Scientist: The target is NifU, a putative nitrogen-fixing protein from bacteria: MDLKYFTQPTPNPNAVKFILNLDVITKGRVSYSNAEDCHNNELAATLFSIACITQVHFFENVITVTQNGDMYWEELEDAVIALLQDGIDKHDPEFQVGEDEEERRAKLSPEVRQIEDILDRTVRPSLQGDGGDLMVMGYDLGSKILKVMYEGACNSCASSTTGTLMAIKSTLQAEFDPDIEVAVIGEEL

The starting design is a 63-residue minibinder: QSIREEFQDIMERISEAFDRLLEVAENRDGDDGDREIREALEEIVELYKEERELPREYLKELP

Predicted complex (target, then binder):
Amino acid sequence: MDLKYFTQPTPNPNAVKFILNLDVITKGRVSYSNAEDCHNNELAATLFSIACITQVHFFENVITVTQNGDMYWEELEDAVIALLQDGIDKHDPEFQVGEDEEERRAKLSPEVRQIEDILDRTVRPSLQGDGGDLMVMGYDLGSKILKVMYEGACNSCASSTTGTLMAIKSTLQAEFDPDIEVAVIGEEL
Amino acid sequence: QSIREEFQDIMERISEAFDRLLEVAENRDGDDGDREIREALEEIVELYKEERELPREYLKELP
């Protein structure tokens, strides 16, 4: 097929959204940091053949590509589109995601499940519009500290995430617990 | 007006809405603080819905 697309910048100058005329994932979202993690998603694995790419994020009809800054976007965009055009006809948007999100959520405490539901309604739409998302890493009932980690385009842009962190905290203080605190953590933990 | 200009307009409105959210959050001690936070967040969510729908319409109309 002839792939129709356009690109959109994100608040992260090293990440660009590739918005396509078809869905690339029908349920949820997924982020990859290397080709080895792209189980059941050969389209994503192929994108990592471009050495400067550090993250690929799939959501609805959008692929968000993050790079280390080594390529000019005009050249990188052309390379990404060529790979997408080559592989999109064989891509199954219903592919099985490597991590089972339903199993993960089923194991959550009632408090964390409520937090997830609030985030889904209030702040995740804005993160997803920016080409990223948010993972809840844990919530301590005693200290009332919620640990979160940014995904996709949001992961590497600290200045754009300050307003997002305020939005997350304010939302949960209004909808869940006025004493909640939110901490952003990195993948190293 | 090109789709990129429409995206820029929406992103400017989103940026302004976040500025209002931050301003309201700094003044939260007022009686209306929680309501103002909710209203600012609702505005931001609606703007991102517009941002998400815009490309679907344009791509459907491409030859």

How does it sit?

Colleague: Every structure and every gain, loss or tie here is computed, not measured. The binder has two helices. Its L21, L22, I37 and L41 meet the target helix bearing M166, A167, S170 and T171, while its Y48 lies over target P125 to D130. Farther along, binder E51 and R56 form salt bridges with target K17 and E60, and both ends of the binder gather around target F6.

Scientist: The first variant is L41M, in the second helix, where leucine touches target T171. What happens?

Colleague: It ranks far higher and becomes the running best. Methionine keeps T171 and adds target T122 and V123, while binder I37 gains target A174. The longer, flexible side chain probably fills the space between the two target helices better.

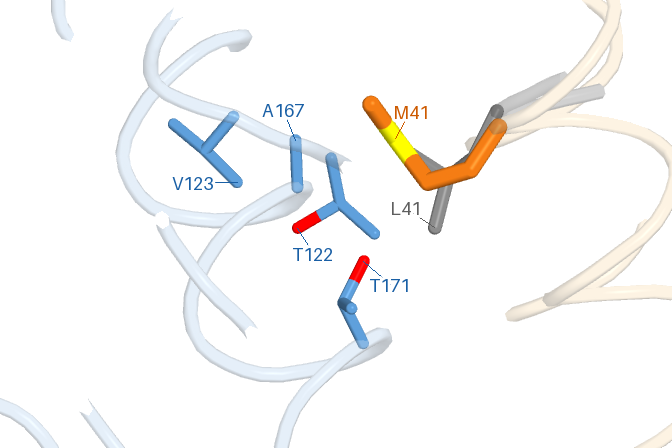
L41M with target T122, V123, A167 and T171, showing the old side chain in gray, the new in orange and the target in blue. These views use one predicted model apiece and draw its polar contacts as dashes; the text goes by what most predictions agree on, which may be fewer bonds.

Scientist: What about F18Y+D34E+E51N+R52Q? F18 grazes target S126, G163 and A167, D34 touches target A174, and E51 and R52 pair with target K17 and E60.

Colleague: That ranks far lower, with no reliable bound pose. Removing the charges behind both salt bridges may be responsible, but the mutations can't be separated.

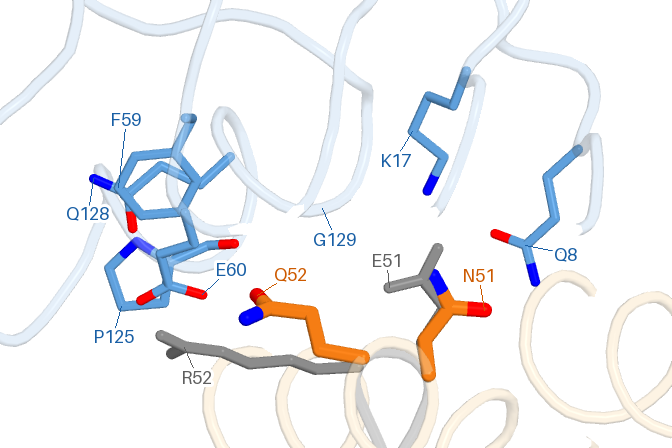
R52Q+E51N laid onto the earlier design's pose, near target K17, E60 and G129.

Scientist: And I3T+Y48W+R52T+Y58W? I3 and Y58 touch target F6, Y48 hydrogen-bonds to target D130, and R52 pairs with target E60.

Colleague: It is predicted to impair binding severely, and the binder's placement becomes uncertain. Tryptophan lacks tyrosine's hydroxyl and threonine lacks arginine's charge, so either could contribute.

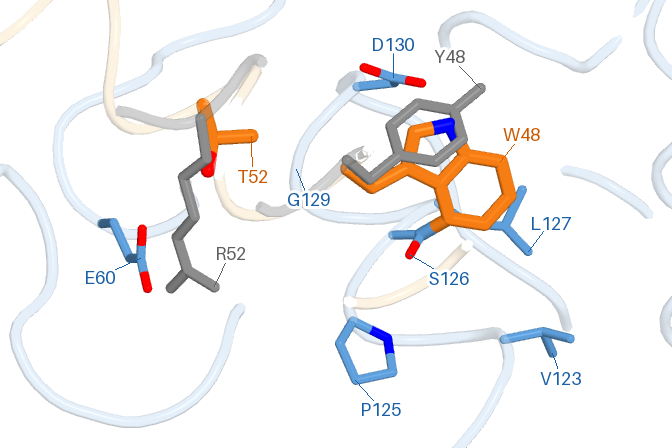
Y48W+R52T with target E60, P125, S126 and D130.

Scientist: Take E51T alone. The glutamate pairs with target K17 and rests against G129.

Colleague: This single mutation ranks far lower and leaves no dependable pose. Threonine is short and neutral, which suggests that the reach and charge of glutamate matter here.

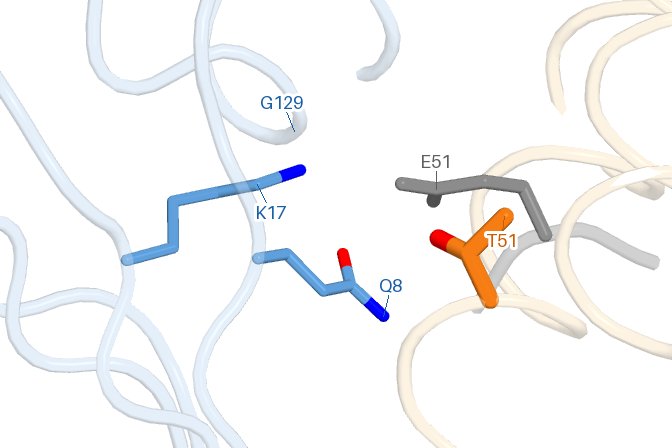
E51T with target Q8, K17 and G129.

Scientist: How does P55M+L62E fare? P55 touches target I19, and L62, in the tail, lies against target K4 with a backbone hydrogen bond.

Colleague: It ranks well below the running best, without a trustworthy pose. Methionine might crowd the target's strands, or the tail might miss its leucine, but no contacts are available to decide.

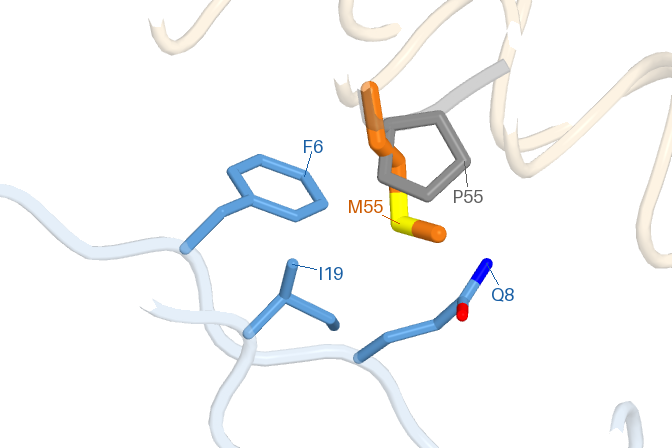
P55M with target F6, Q8 and I19.

Scientist: Next is L21I+Y48R. L21, in the first helix, touches target A167, and Y48 covers target P125, S126, G129 and D130.

Colleague: The pair is predicted to impair binding greatly. The pose shifts, I21 moves to target G163, and contacts with target M166 and A174 disappear. R48 forms a salt bridge with target D130 but approaches the positive K17. Repulsion and the lost ring may outweigh that bridge, though I21 could share the blame.

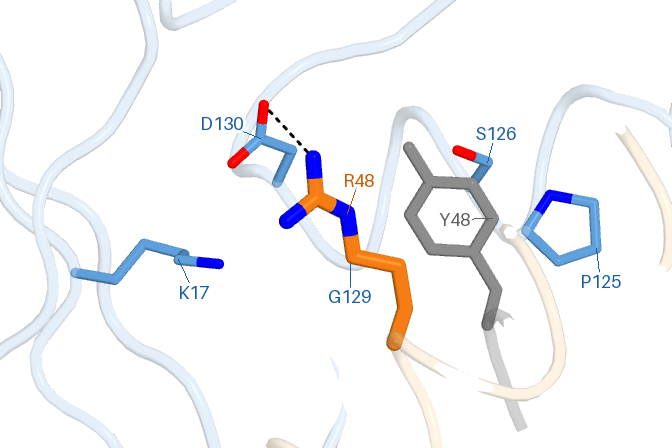
Y48R with target K17, P125, S126, G129 and D130.

Scientist: What of L21F+Y58K, where the old residues touch target A167 and F6, respectively?

Colleague: It ranks higher and is the new running best. F21 spans target A167 and S170, and K58 still touches target F6. Small target side chains plausibly leave room for a flat ring, although neither mutation is tested alone.

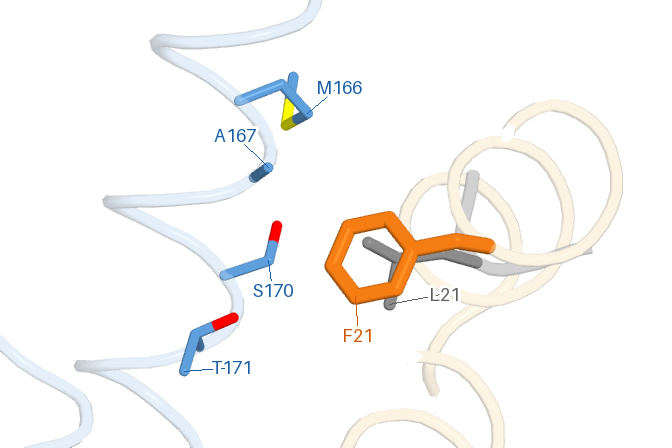
L21F with target M166, A167, S170 and T171.

Scientist: Then I3E+F21Y+I37R+E51R? I3 touches target F6, F21 and I37 line the target helix around S170, and E51 pairs with target K17.

Colleague: It ranks much lower, and no convincing pose emerges. Charges replace nonpolar contacts, and R51 would face a like charge, so several causes are plausible.

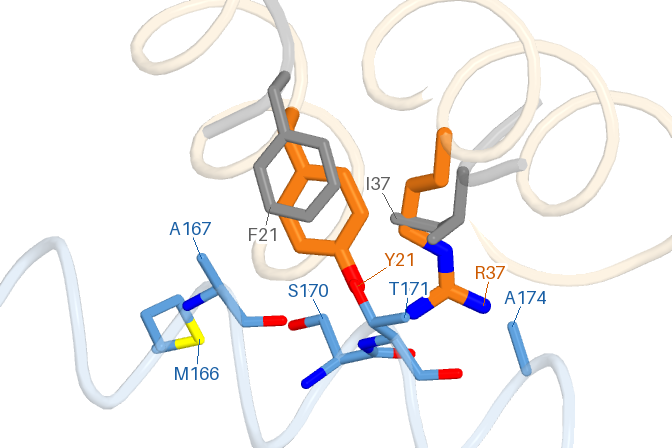
F21Y+I37R laid onto the earlier design's pose, near target A167, S170 and A174.

Scientist: Consider I3V+F18I+D34L+R56E. I3 touches target F6, F18 target G163 and A167, and D34 target A174, while R56 pairs with target E60.

Colleague: This is predicted to impair binding. V3 and L34 keep their partners, but I18 loses steady contact, and E56 hydrogen-bonds to target N61 without bridging to E60. Losing the ring and reversing the charge probably both cost something.

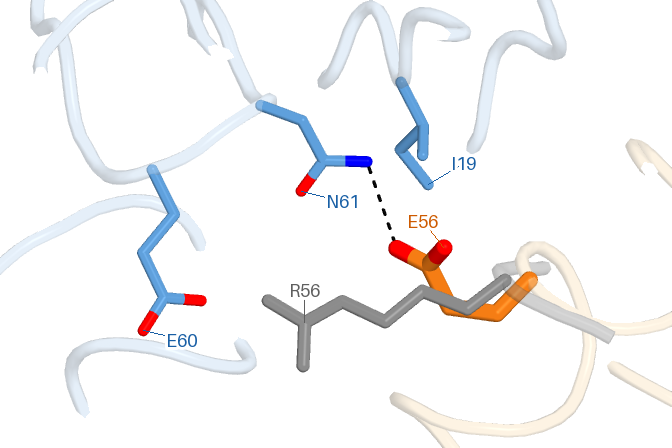
R56E with target I19, E60 and N61.

Scientist: And F18W+L22F+D34F+A40L? F18 meets target G163 and A167, L22 target M166, and D34 target A174. A40 has no lasting partner.

Colleague: It is predicted to improve binding and takes over as the running best. W18 touches target A167, F22 covers G163, M166 and A167, and F34 reaches Q173, A174 and P178. L40 stays off the interface, and binder R28 loses its hold on target Q173. Broader aromatic coverage likely explains the gain, which belongs to the set as a whole.

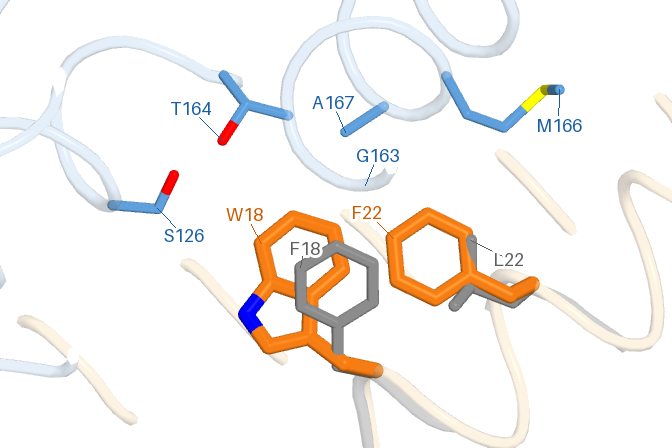
L22F+F18W with target G163, M166 and A167.

Scientist: What does P55E do, where proline touches target I19?

Colleague: It ranks about level, so the running best stays. E55 keeps I19, touches target F6 and pairs with target K17. Contacts are both gained and lost elsewhere, including binder E51's loss of target G129, so the changes may cancel.

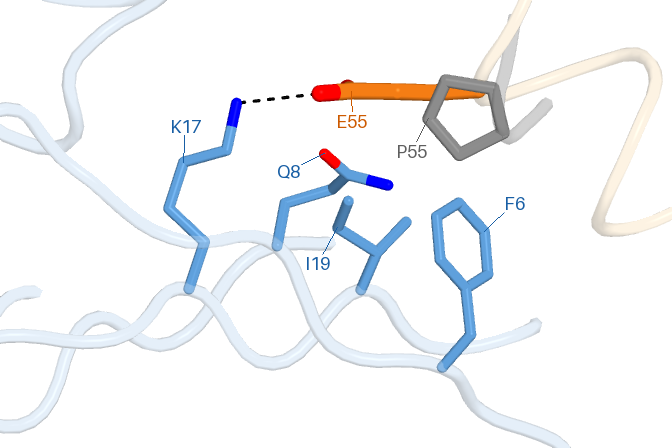
P55E with target F6, Q8, K17 and I19.

Scientist: How about F7Q+F21Y+F34R+Y48R? F7 touches target Q8 and P9, F21 target A167 and S170, F34 the region around target A174, and Y48 target P125 to D130.

Colleague: It ranks far lower. Y21 hydrogen-bonds to target A167 and T171, and R48 bonds to target S126 and D130. However, Q7 only brushes target Q8, and R34 keeps just A174. The new polar bonds apparently can't repay the lost ring contacts.

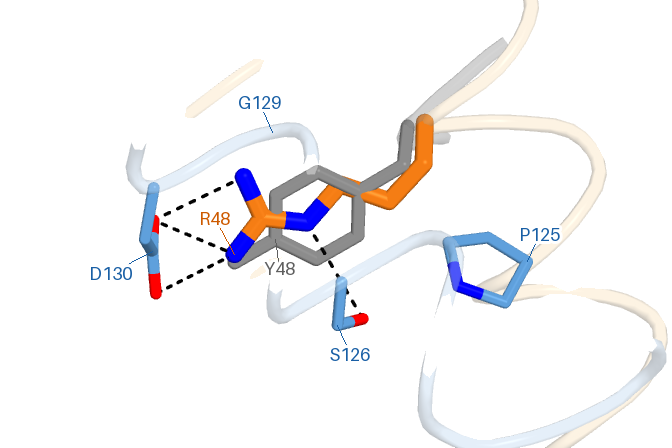
Y48R with target P125, S126, G129 and D130.

Scientist: And R28I+L59V? R28, in the loop, skims target Q173, while L59 nestles among target K4, Y5, F6 and I19.

Colleague: The prediction is that it impairs binding sharply. I28 remains marginal, and V59 merely grazes target N21. Valine seems too short for the leucine's site, making it the likelier cause.

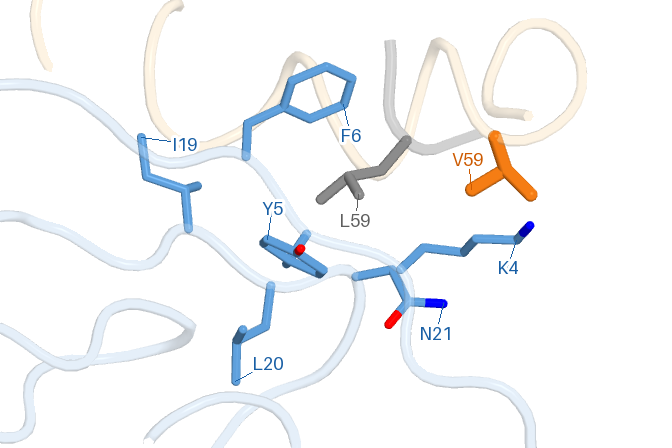
L59V with target K4, Y5, F6, I19 and N21.

Scientist: What about D32E+E51K? D32 makes no regular target contact, and E51 pairs with target K17.

Colleague: It ranks lower. E32 remains unengaged. K51 bonds to the target's G129 backbone and D130, but sits near K17. Trading attraction for repulsion there probably outweighs the new bonds.

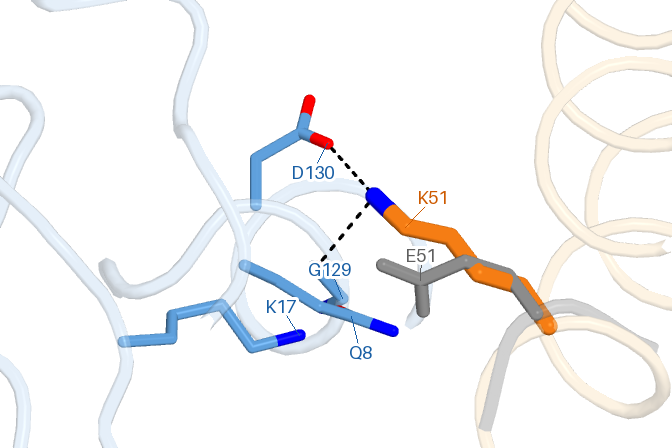
E51K with target Q8, K17, G129 and D130.

Scientist: Now I3Y+F21M+M41N+L59Y. I3 touches target F6, F21 target A167 and S170, M41 target T122 and V123, and L59 the target's strands around I19.

Colleague: It ranks far lower, with no credible pose. Asparagine shortens a nonpolar contact and makes it polar, while the tyrosines may crowd their sites. The individual effects are unknown.

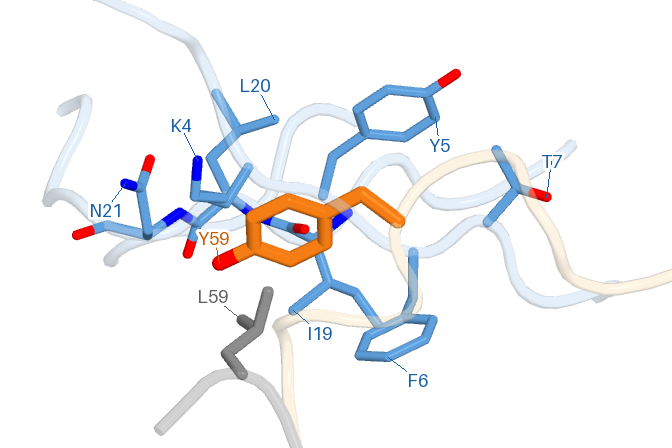
L59Y laid onto the earlier design's pose, near target K4, Y5, F6 and I19.

Scientist: Which design comes out best overall?

Colleague: The one carrying F18W+L21F+L22F+D34F+A40L+L41M+Y58K, which ranks far above the start and has a confidently predicted interface: QSIREEFQDIMERISEAWDRFFEVAENRDGDDGFREIRELMEEIVELYKEERELPREKLKELP

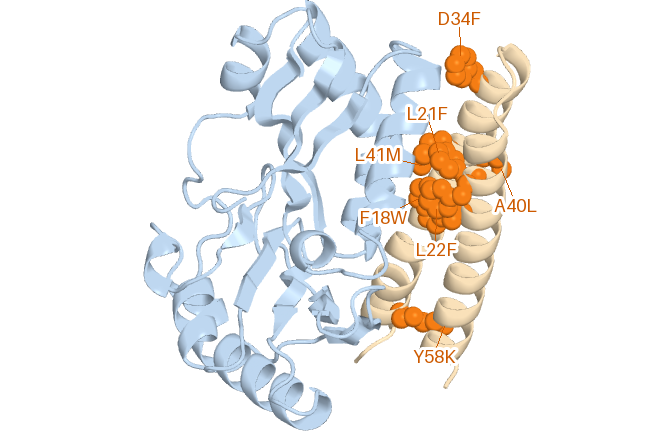
The final complex, with the target in pale blue, the binder in pale orange and side chains that differ from the start as orange spheres.

Scientist: So what does this target want?

Colleague: The predictions favor methionine at binder position 41, reaching target T122 and V123, and aromatic rings at 18, 21, 22 and 34 along target G163 to P178, though the rings are supported only in combinations. They favor keeping tyrosine at 48 over target P125 to D130, glutamate at 51 against target K17, and leucine at 59 among the target's strands. Arginines at 52 and 56 suit target E60, on less direct evidence, and position 55 tolerates glutamate.

They argue against a short neutral or positive residue at 51, shrinking 59, and exchanging broad nonpolar contacts for charged ones, even when a new salt bridge forms.